# Nanobody Mutations Against an SbsA Ig-like Domain

The target is the SbsA Ig-like domain-containing protein from a Poribacteria bacterium, and the binder is a nanobody.

Target sequence: MAGSPVRRWARAAPGVALAALISVLHVGCDGDSDGVDLGDVTPPSVLATSPMAGDEAGPDVRLTVVFDEDVDSGSAADGISLIGVAGSVAYDAPTRTAAFEPDEPLDPGAYTLSIRSVRDLAGNVMVGAVTVSFVVR

Starting nanobody sequence: QVKLQESGGGLVQPGGSLRLSCASSVPLLSLINMGWYRQAPGKQRELVAGISPYGRTLYADSVKGRFTISRDDAKNTVFLQMNSLTTEDTAVYYCNAQIIRGNLLLFYWGQGTQVTVSS

Structure prediction before any mutation:
Amino acid sequence: MAGSPVRRWARAAPGVALAALISVLHVGCDGDSDGVDLGDVTPPSVLATSPMAGDEAGPDVRLTVVFDEDVDSGSAADGISLIGVAGSVAYDAPTRTAAFEPDEPLDPGAYTLSIRSVRDLAGNVMVGAVTVSFVVR
Amino acid sequence: QVKLQESGGGLVQPGGSLRLSCASSVPLLSLINMGWYRQAPGKQRELVAGISPYGRTLYADSVKGRFTISRDDAKNTVFLQMNSLTTEDTAVYYCNAQIIRGNLLLFYWGQGTQVTVSS
Repeated sequence: MAGSPVRRWARAAPGVALAALISVLHVGCDGDSDGVDLGDVTPPSVLATSPMAGDEAGPDVRLTVVFDEDVDSGSAADGISLIGVAGSVAYDAPTRTAAFEPDEPLDPGAYTLSIRSVRDLAGNVMVGAVTVSFVVR
Repeated sequence: QVKLQESGGGLVQPGGSLRLSCASSVPLLSLINMGWYRQAPGKQRELVAGISPYGRTLYADSVKGRFTISRDDAKNTVFLQMNSLTTEDTAVYYCNAQIIRGNLLLFYWGQGTQVTVSS
């Protein structure tokens, strides 16, 4: 027990073990942070996209979706598409951002980004499908 | 239809603070996510801060530690506290709210409020 003479008094610490487990399970900060619990019943949501609805973009636009919590990367890859456009999805957990990368630069026109069935790490699925429309010029 | 009304913008010196407010015509609990975006001249609109109905927040790297988004469900209002402002924070700031109807994500935008950081 580093730095504490009280710990050298050899208190058997069944309460310490229980408190540590309880603290980990409750993810202790003042007021219990909503996002750090495995609060298993709250689904993920789309916090932001780029482009946003109605935006204009160039043919090399990077398409991103930011979630309000960490999500399952496989479900993001399966659930995020640009309708009618071949591409791939990569997910960056530290930023909670998925990126759709078209295989080819986009032709001018109107496009729809579709996000569906993405789940958090506890298995809760986003509520409904989400679409975002934008224009390439 | 959701209407959003922003207030609190203005002229401020570098290092100063402003608090933006966004009043919603509907209860915030009937919305999904809310956020603040900004657009500087010649640039694309960018996310500044977002808040989910569960209280989860996210910030752009450029404002992290300086800006705080919060919501008051009783007042149907979302706030952006902006501290330690720099000239690079000069932009029109827009409030955004999201709702899903059927499968469609609907985005509602305020009119924007100008924030100018100038010595």

All structures and binding effects described here come from computer prediction; none has been measured at the bench.

## The second CDR loop and its neighbors

Is it true that G50R, a mutation at the start of the nanobody's CDR2, would leave binding to the target unaffected?

Result: No, binding is predicted to drop. The parent, meaning the best design so far, remains the starting nanobody. Glycine has no side chain, while arginine is long and positively charged, so the mutation adds both bulk and charge. The model finds no reliable placement on the target for either version, however, so there are no contacts from which to explain the loss.

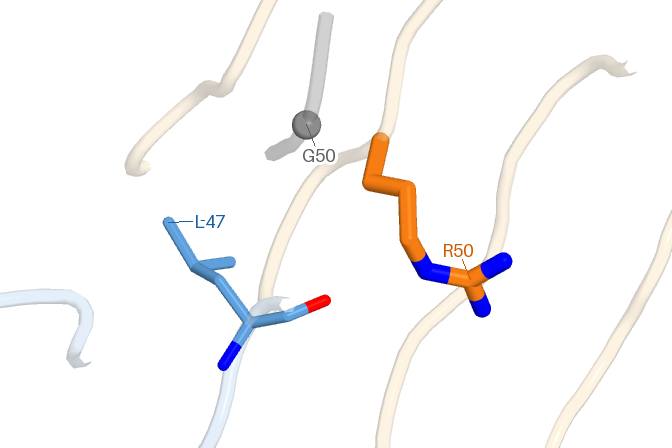
Close-up of G50R, with the old side chain in gray, the new one in orange and the target's Leu47 in blue. Dashes in these pictures mark polar contacts in a single prediction; only those that persist from model to model count as bonds in the text.

Does the double mutant L58G and F107A outperform the parent at binding? The first mutation sits at the end of CDR2, the second in CDR3.

Result: Yes, it is predicted to outperform the parent, and it becomes the new parent. Both mutations trade a large hydrophobic side chain for a very small one. In the new model Gly58 only brushes the target's Leu47, and Ala107 makes no lasting contact. The old design had no dependable pose to compare, so the contacts do not explain the gain. Nor can it be assigned to either mutation, since the two were made together.

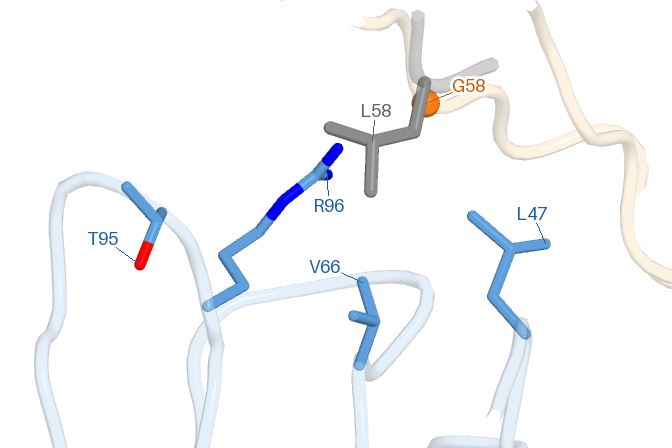
Close-up of L58G, with the target's Leu47, Val66, Thr95 and Arg96.

Explain whether the Y54R mutant, changed in the middle of CDR2, gains or loses affinity for the target compared with the parent.

Result: It is predicted to lose affinity, by a large margin, and the parent is kept. In the parent, Tyr54 lies against the target's Thr42, Pro43 and Ser45. With Arg54, the model no longer places the nanobody with any confidence. A likely reason is that arginine lacks the aromatic ring that covers this patch.

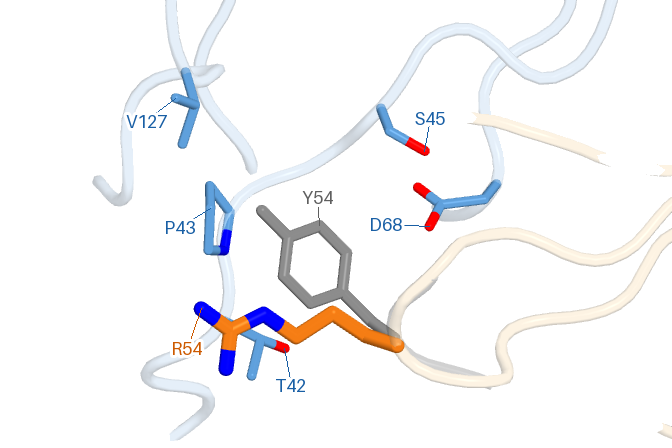
Close-up of Y54R, the mutant laid onto the earlier design's pose, with the target's Thr42, Pro43, Ser45, Asp68 and Val127.

## The third CDR loop

Is it true that I100L, a mutation in CDR3, would leave binding to the target unaffected?

Result: No, binding is predicted to rise, and by a large margin. This mutant becomes the parent. Isoleucine and leucine are both hydrophobic and equal in size, differing only in where the side chain branches. Each packs against the target's Val130, so the listed contact is the same before and after. The nanobody's pose does shift, which may matter, but the contacts alone do not account for so large a gain.

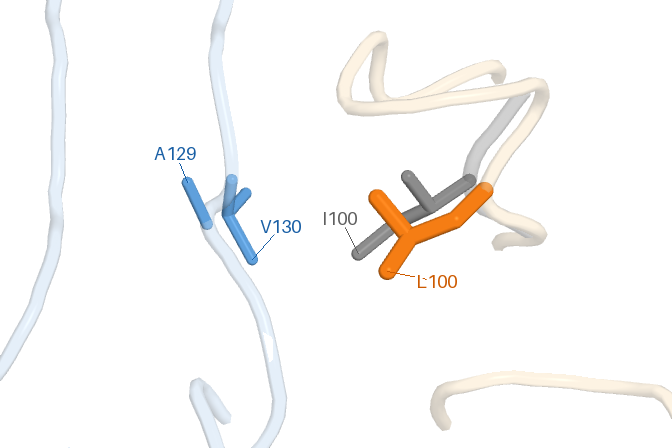
Close-up of I100L, the old binder laid onto the new pose, with the target's Ala129 and Val130.

## The charged end of CDR2

Does the R56Y mutant outperform the parent at binding?

Result: No, it is predicted to underperform badly, so the mutation is dropped. In the parent, Arg56 forms salt bridges with the target's Asp40, Asp68 and Glu69 and lies against the last two. Its side chain also hydrogen-bonds to Thr42 and to the backbone of Thr42 and Pro43. With Tyr56 the model gives no trustworthy pose. Tyrosine is neutral, so it cannot replace the salt bridges, which probably explains much of the loss.

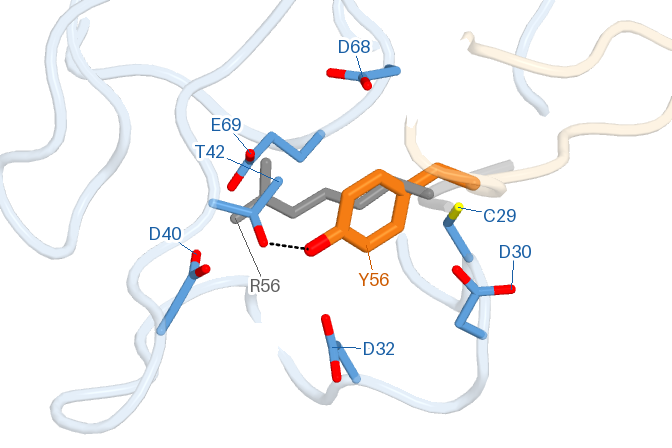
Close-up of R56Y, with the target's Cys29, Asp30, Asp32, Asp40, Thr42, Asp68 and Glu69.

Explain whether the R56H mutant gains or loses affinity for the target compared with the parent.

Result: It is predicted to lose affinity, again by a large margin, and the parent stands. The contacts at stake are the same: the salt bridges to the target's three acidic residues and the hydrogen bonds around Thr42 and Pro43. His56 leaves the model without a dependable pose. Histidine is shorter than arginine and mostly uncharged at neutral pH, so it is probably a poor stand-in here.

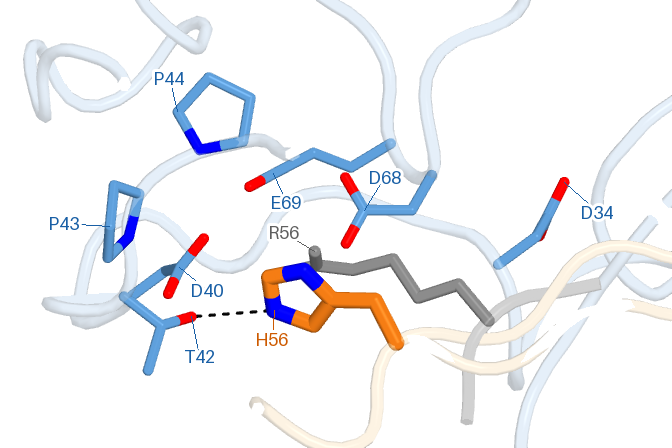
Close-up of R56H, with the target's Asp34, Asp40, Thr42, Pro43, Pro44, Asp68 and Glu69.

## The first CDR loop

Is it true that N33V, a mutation in CDR1, would leave binding to the target unaffected?

Result: No, binding is predicted to drop sharply, and the mutation is not carried forward. The side chain of Asn33 hydrogen-bonds to the backbone of the target's Val46. Val33 instead packs on the target's Leu47, and the pose shifts. Valine's side chain cannot form hydrogen bonds, and the new hydrophobic contact does not appear to make up for the one lost.

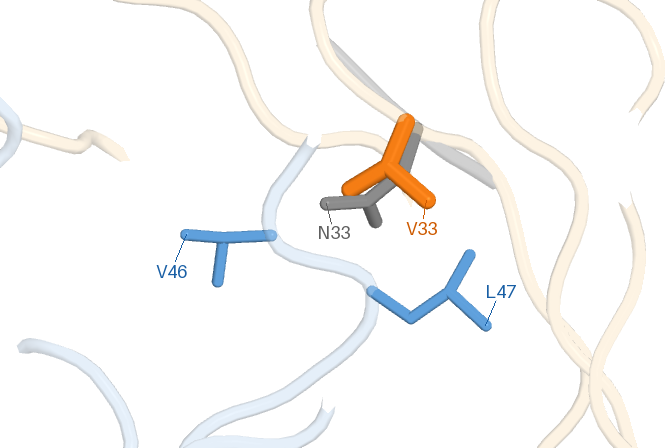
Close-up of N33V, with the target's Val46 and Leu47.

## The tip of CDR2

Does the Y54H mutant outperform the parent at binding?

Result: No, it is predicted to fall far short, and the parent is unchanged. Tyr54 packs on the target's Thr42, Pro43 and Ser45. His54 packs only on Thr42, though it adds a hydrogen bond to Ser45. The pose moves, and Asn33 of the nanobody gains a hydrogen bond to the backbone of the target's Leu47. Despite these polar gains the mutant does much worse, perhaps because histidine's smaller ring covers less of the patch.

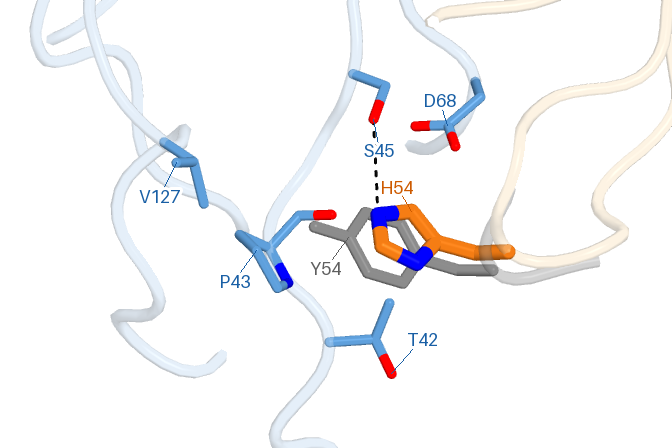
Close-up of Y54H, with the target's Thr42, Pro43, Ser45, Asp68 and Val127.

Explain whether the S52N mutant, also in CDR2, gains or loses affinity for the target compared with the parent.

Result: It is predicted to lose affinity, by a large margin, so Ser52 stays in the parent. Ser52 both hydrogen-bonds to the target's Asp68 and packs against it. Asn52 keeps the hydrogen bond but not the packing. The pose shifts, and the nanobody's Tyr54 loses its packing on the target's Pro43 and Ser45. Asparagine is larger than serine, and the extra bulk may be what disturbs this closely fitted region.

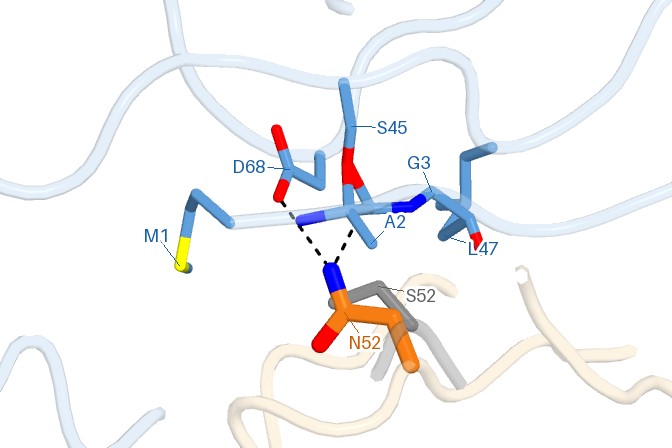
Close-up of S52N, with the target's Met1, Ala2, Gly3, Ser45, Leu47 and Asp68.

Is it true that P53N, between those two positions, would leave binding to the target unaffected?

Result: No, binding is predicted to rise by a large margin, and this mutant becomes the parent. Pro53 makes only marginal contact with the target's Ser45, whereas the side chain of Asn53 hydrogen-bonds to it. As the pose shifts, Asn33 also gains a hydrogen bond to the backbone of the target's Leu47, while Asn96 and Ala107 in CDR3 come to pack on the target's Met52. Proline's side chain has no hydrogen-bonding group and asparagine's does, which fits the gain beside a polar serine.

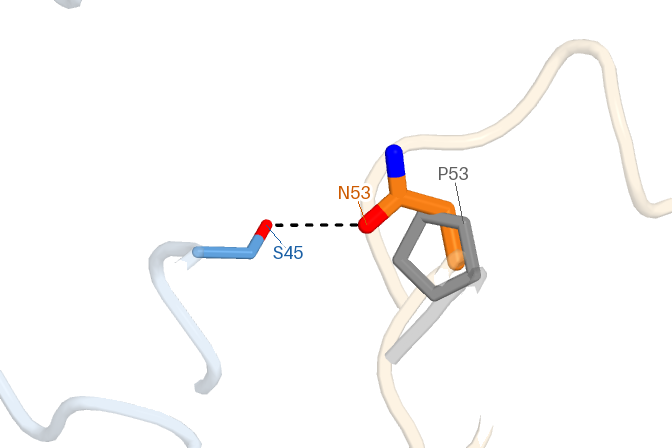
Close-up of P53N, the old binder laid onto the new pose, with the target's Ser45.

## The edge of CDR2 and the CDR3 strand contact

Does the G58I mutant outperform the parent at binding?

Result: No, the two are predicted to perform about alike, and the parent keeps Gly58. Glycine lightly touches the target's Trp9 and Leu47. Isoleucine packs properly on Leu47, and the pose shifts. The added hydrophobic contact brings no predicted benefit, and the contacts do not show what offsets it.

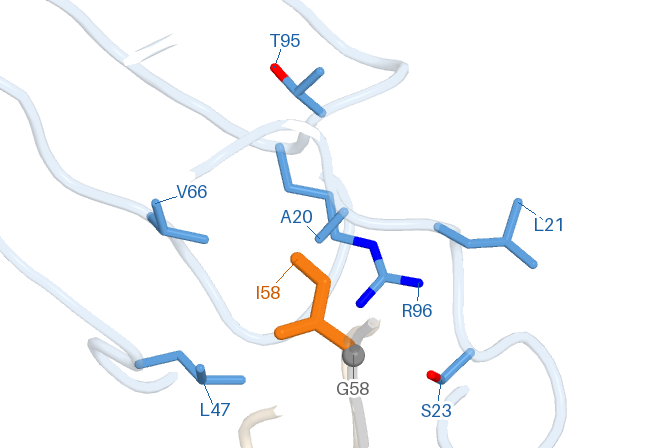
Close-up of G58I, the old binder laid onto the new pose, with the target's Ala20, Leu21, Ser23, Leu47, Val66, Thr95 and Arg96.

Explain whether the double mutant G58E and L105P, changed in CDR2 and CDR3, gains or loses affinity for the target compared with the parent.

Result: It is predicted to lose affinity, by a large margin, and neither mutation is kept. Gly58 has only its light touch on Trp9 and Leu47 to lose. Leu105 has more: it packs on the target's Val130 and Val132 and pairs backbone to backbone with Thr131. The mutant has no reliable pose. Proline lacks the backbone N-H that other residues can offer, so L105P is a plausible culprit, but the trial does not separate it from the new negative charge at position 58.

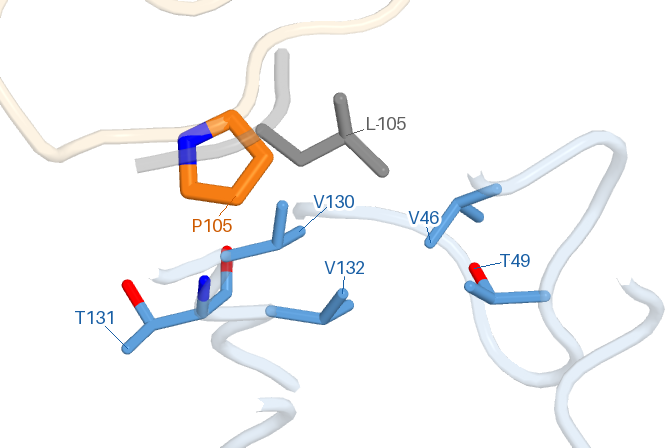
Close-up of L105P, the mutant laid onto the earlier design's pose, with the target's Val46, Thr49, Val130, Thr131 and Val132.

## Along CDR2

Is it true that T57S would leave binding to the target unaffected?

Result: Yes, binding is predicted to be essentially unaffected, and the parent stays as it is. Residue 57 uses its own backbone to hydrogen-bond to the target's Arg96, and it does so with either side chain. Because the contact comes from the backbone, exchanging one small hydroxyl side chain for another would be expected to matter little.

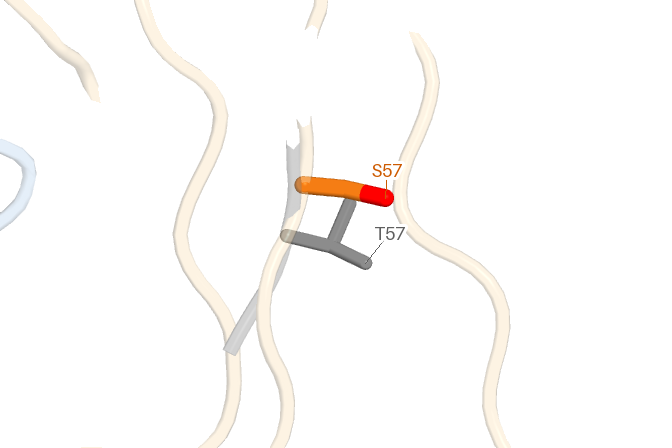
Close-up of T57S, where no target residue is close enough to be drawn.

Does the I51M mutant outperform the parent at binding?

Result: No, they are predicted to perform about alike, and Ile51 is retained. Both isoleucine and methionine graze the target's Leu47 without settling on it, although the pose shifts. Swapping one hydrophobic side chain for another at so slight a contact would not be expected to change much.

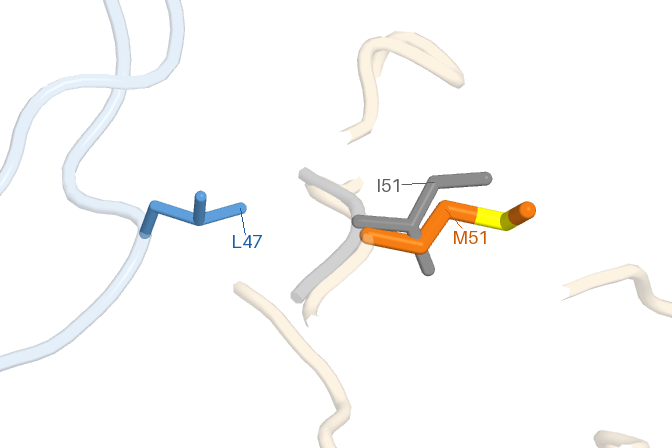
Close-up of I51M, with the target's Leu47.

Explain whether the R56S mutant gains or loses affinity for the target compared with the parent.

Result: It is predicted to lose affinity, by a large margin, and Arg56 remains. In the current parent, Arg56 forms salt bridges with the target's Asp68 and Glu69, packs on both and on Thr42, and hydrogen-bonds to the backbone of Thr42 and Pro43. Ser56 keeps only some packing on Asp68, in a shifted pose. Serine is short and uncharged, so it probably cannot do arginine's work.

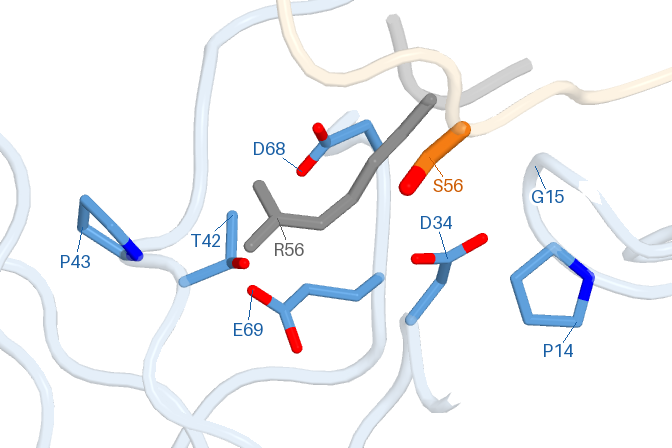
Close-up of R56S, with the target's Pro14, Gly15, Asp34, Thr42, Pro43, Asp68 and Glu69.

## CDR1 and CDR3 together

Is it true that the double mutant I32L and R101E, changed in CDR1 and CDR3, would leave binding to the target unaffected?

Result: Yes, binding is predicted to be essentially unaffected, and the mutations are not adopted. Ile32 skims the target's Ser45 and Val46; Leu32 does the same and also reaches Val130. Residue 101 has no lasting contact as arginine or as glutamate, which fits its tolerance of a reversed charge. The pose shifts, and Asn96 and Ala107 lose their packing on the target's Met52. Why that loss carries no predicted cost is not clear from the contacts.

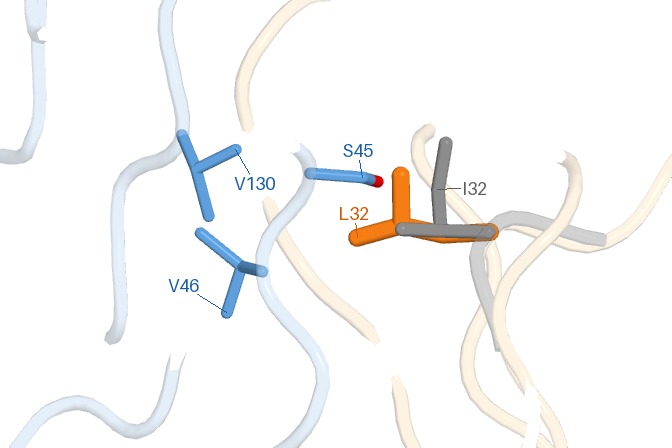
Close-up of I32L, with the target's Ser45, Val46 and Val130.

## The best design

The best design overall is the P53N mutant, which also carries L58G, F107A and I100L. It is predicted to bind far better than the starting nanobody, and its modelled interface is a confident one.

Final nanobody sequence: QVKLQESGGGLVQPGGSLRLSCASSVPLLSLINMGWYRQAPGKQRELVAGISNYGRTGYADSVKGRFTISRDDAKNTVFLQMNSLTTEDTAVYYCNAQILRGNLLLAYWGQGTQVTVSS

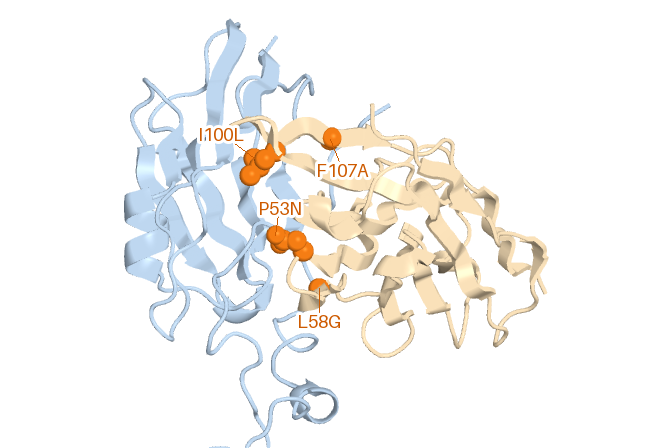
The whole final complex, with the target in pale blue, the binder in pale orange and the side chains that differ from the start as orange spheres.

## What this target wants from a binder

The predictions favor a CDR2 matched closely to the target's mix of acidic and polar residues. Position 56 calls for arginine, facing Asp68 and Glu69; tyrosine, histidine and serine all fare much worse. Position 54 favors tyrosine over arginine or histidine, covering Thr42, Pro43 and Ser45. Position 52 favors small, polar serine over asparagine, and position 53 favors asparagine over proline, beside Ser45.

In CDR1, position 33 favors asparagine, whose side chain reaches the target's backbone, over valine. In CDR3, position 100 favors leucine over isoleucine against Val130, for reasons the contacts leave open. Leu105 packs on Val130 and Val132 and pairs with Thr131, so proline there looks risky, though it was tested only alongside G58E.

Other positions are more forgiving. Residues 51 and 57 accept similar side chains, and 58 accepts glycine or isoleucine. The small residues at 58 and 107 arrived together, so their separate value is unknown. Arginine at position 50 is best avoided, though the cause is unclear. Above all, the predictions warn against giving up the positive charge at 56 or the tyrosine ring at 54.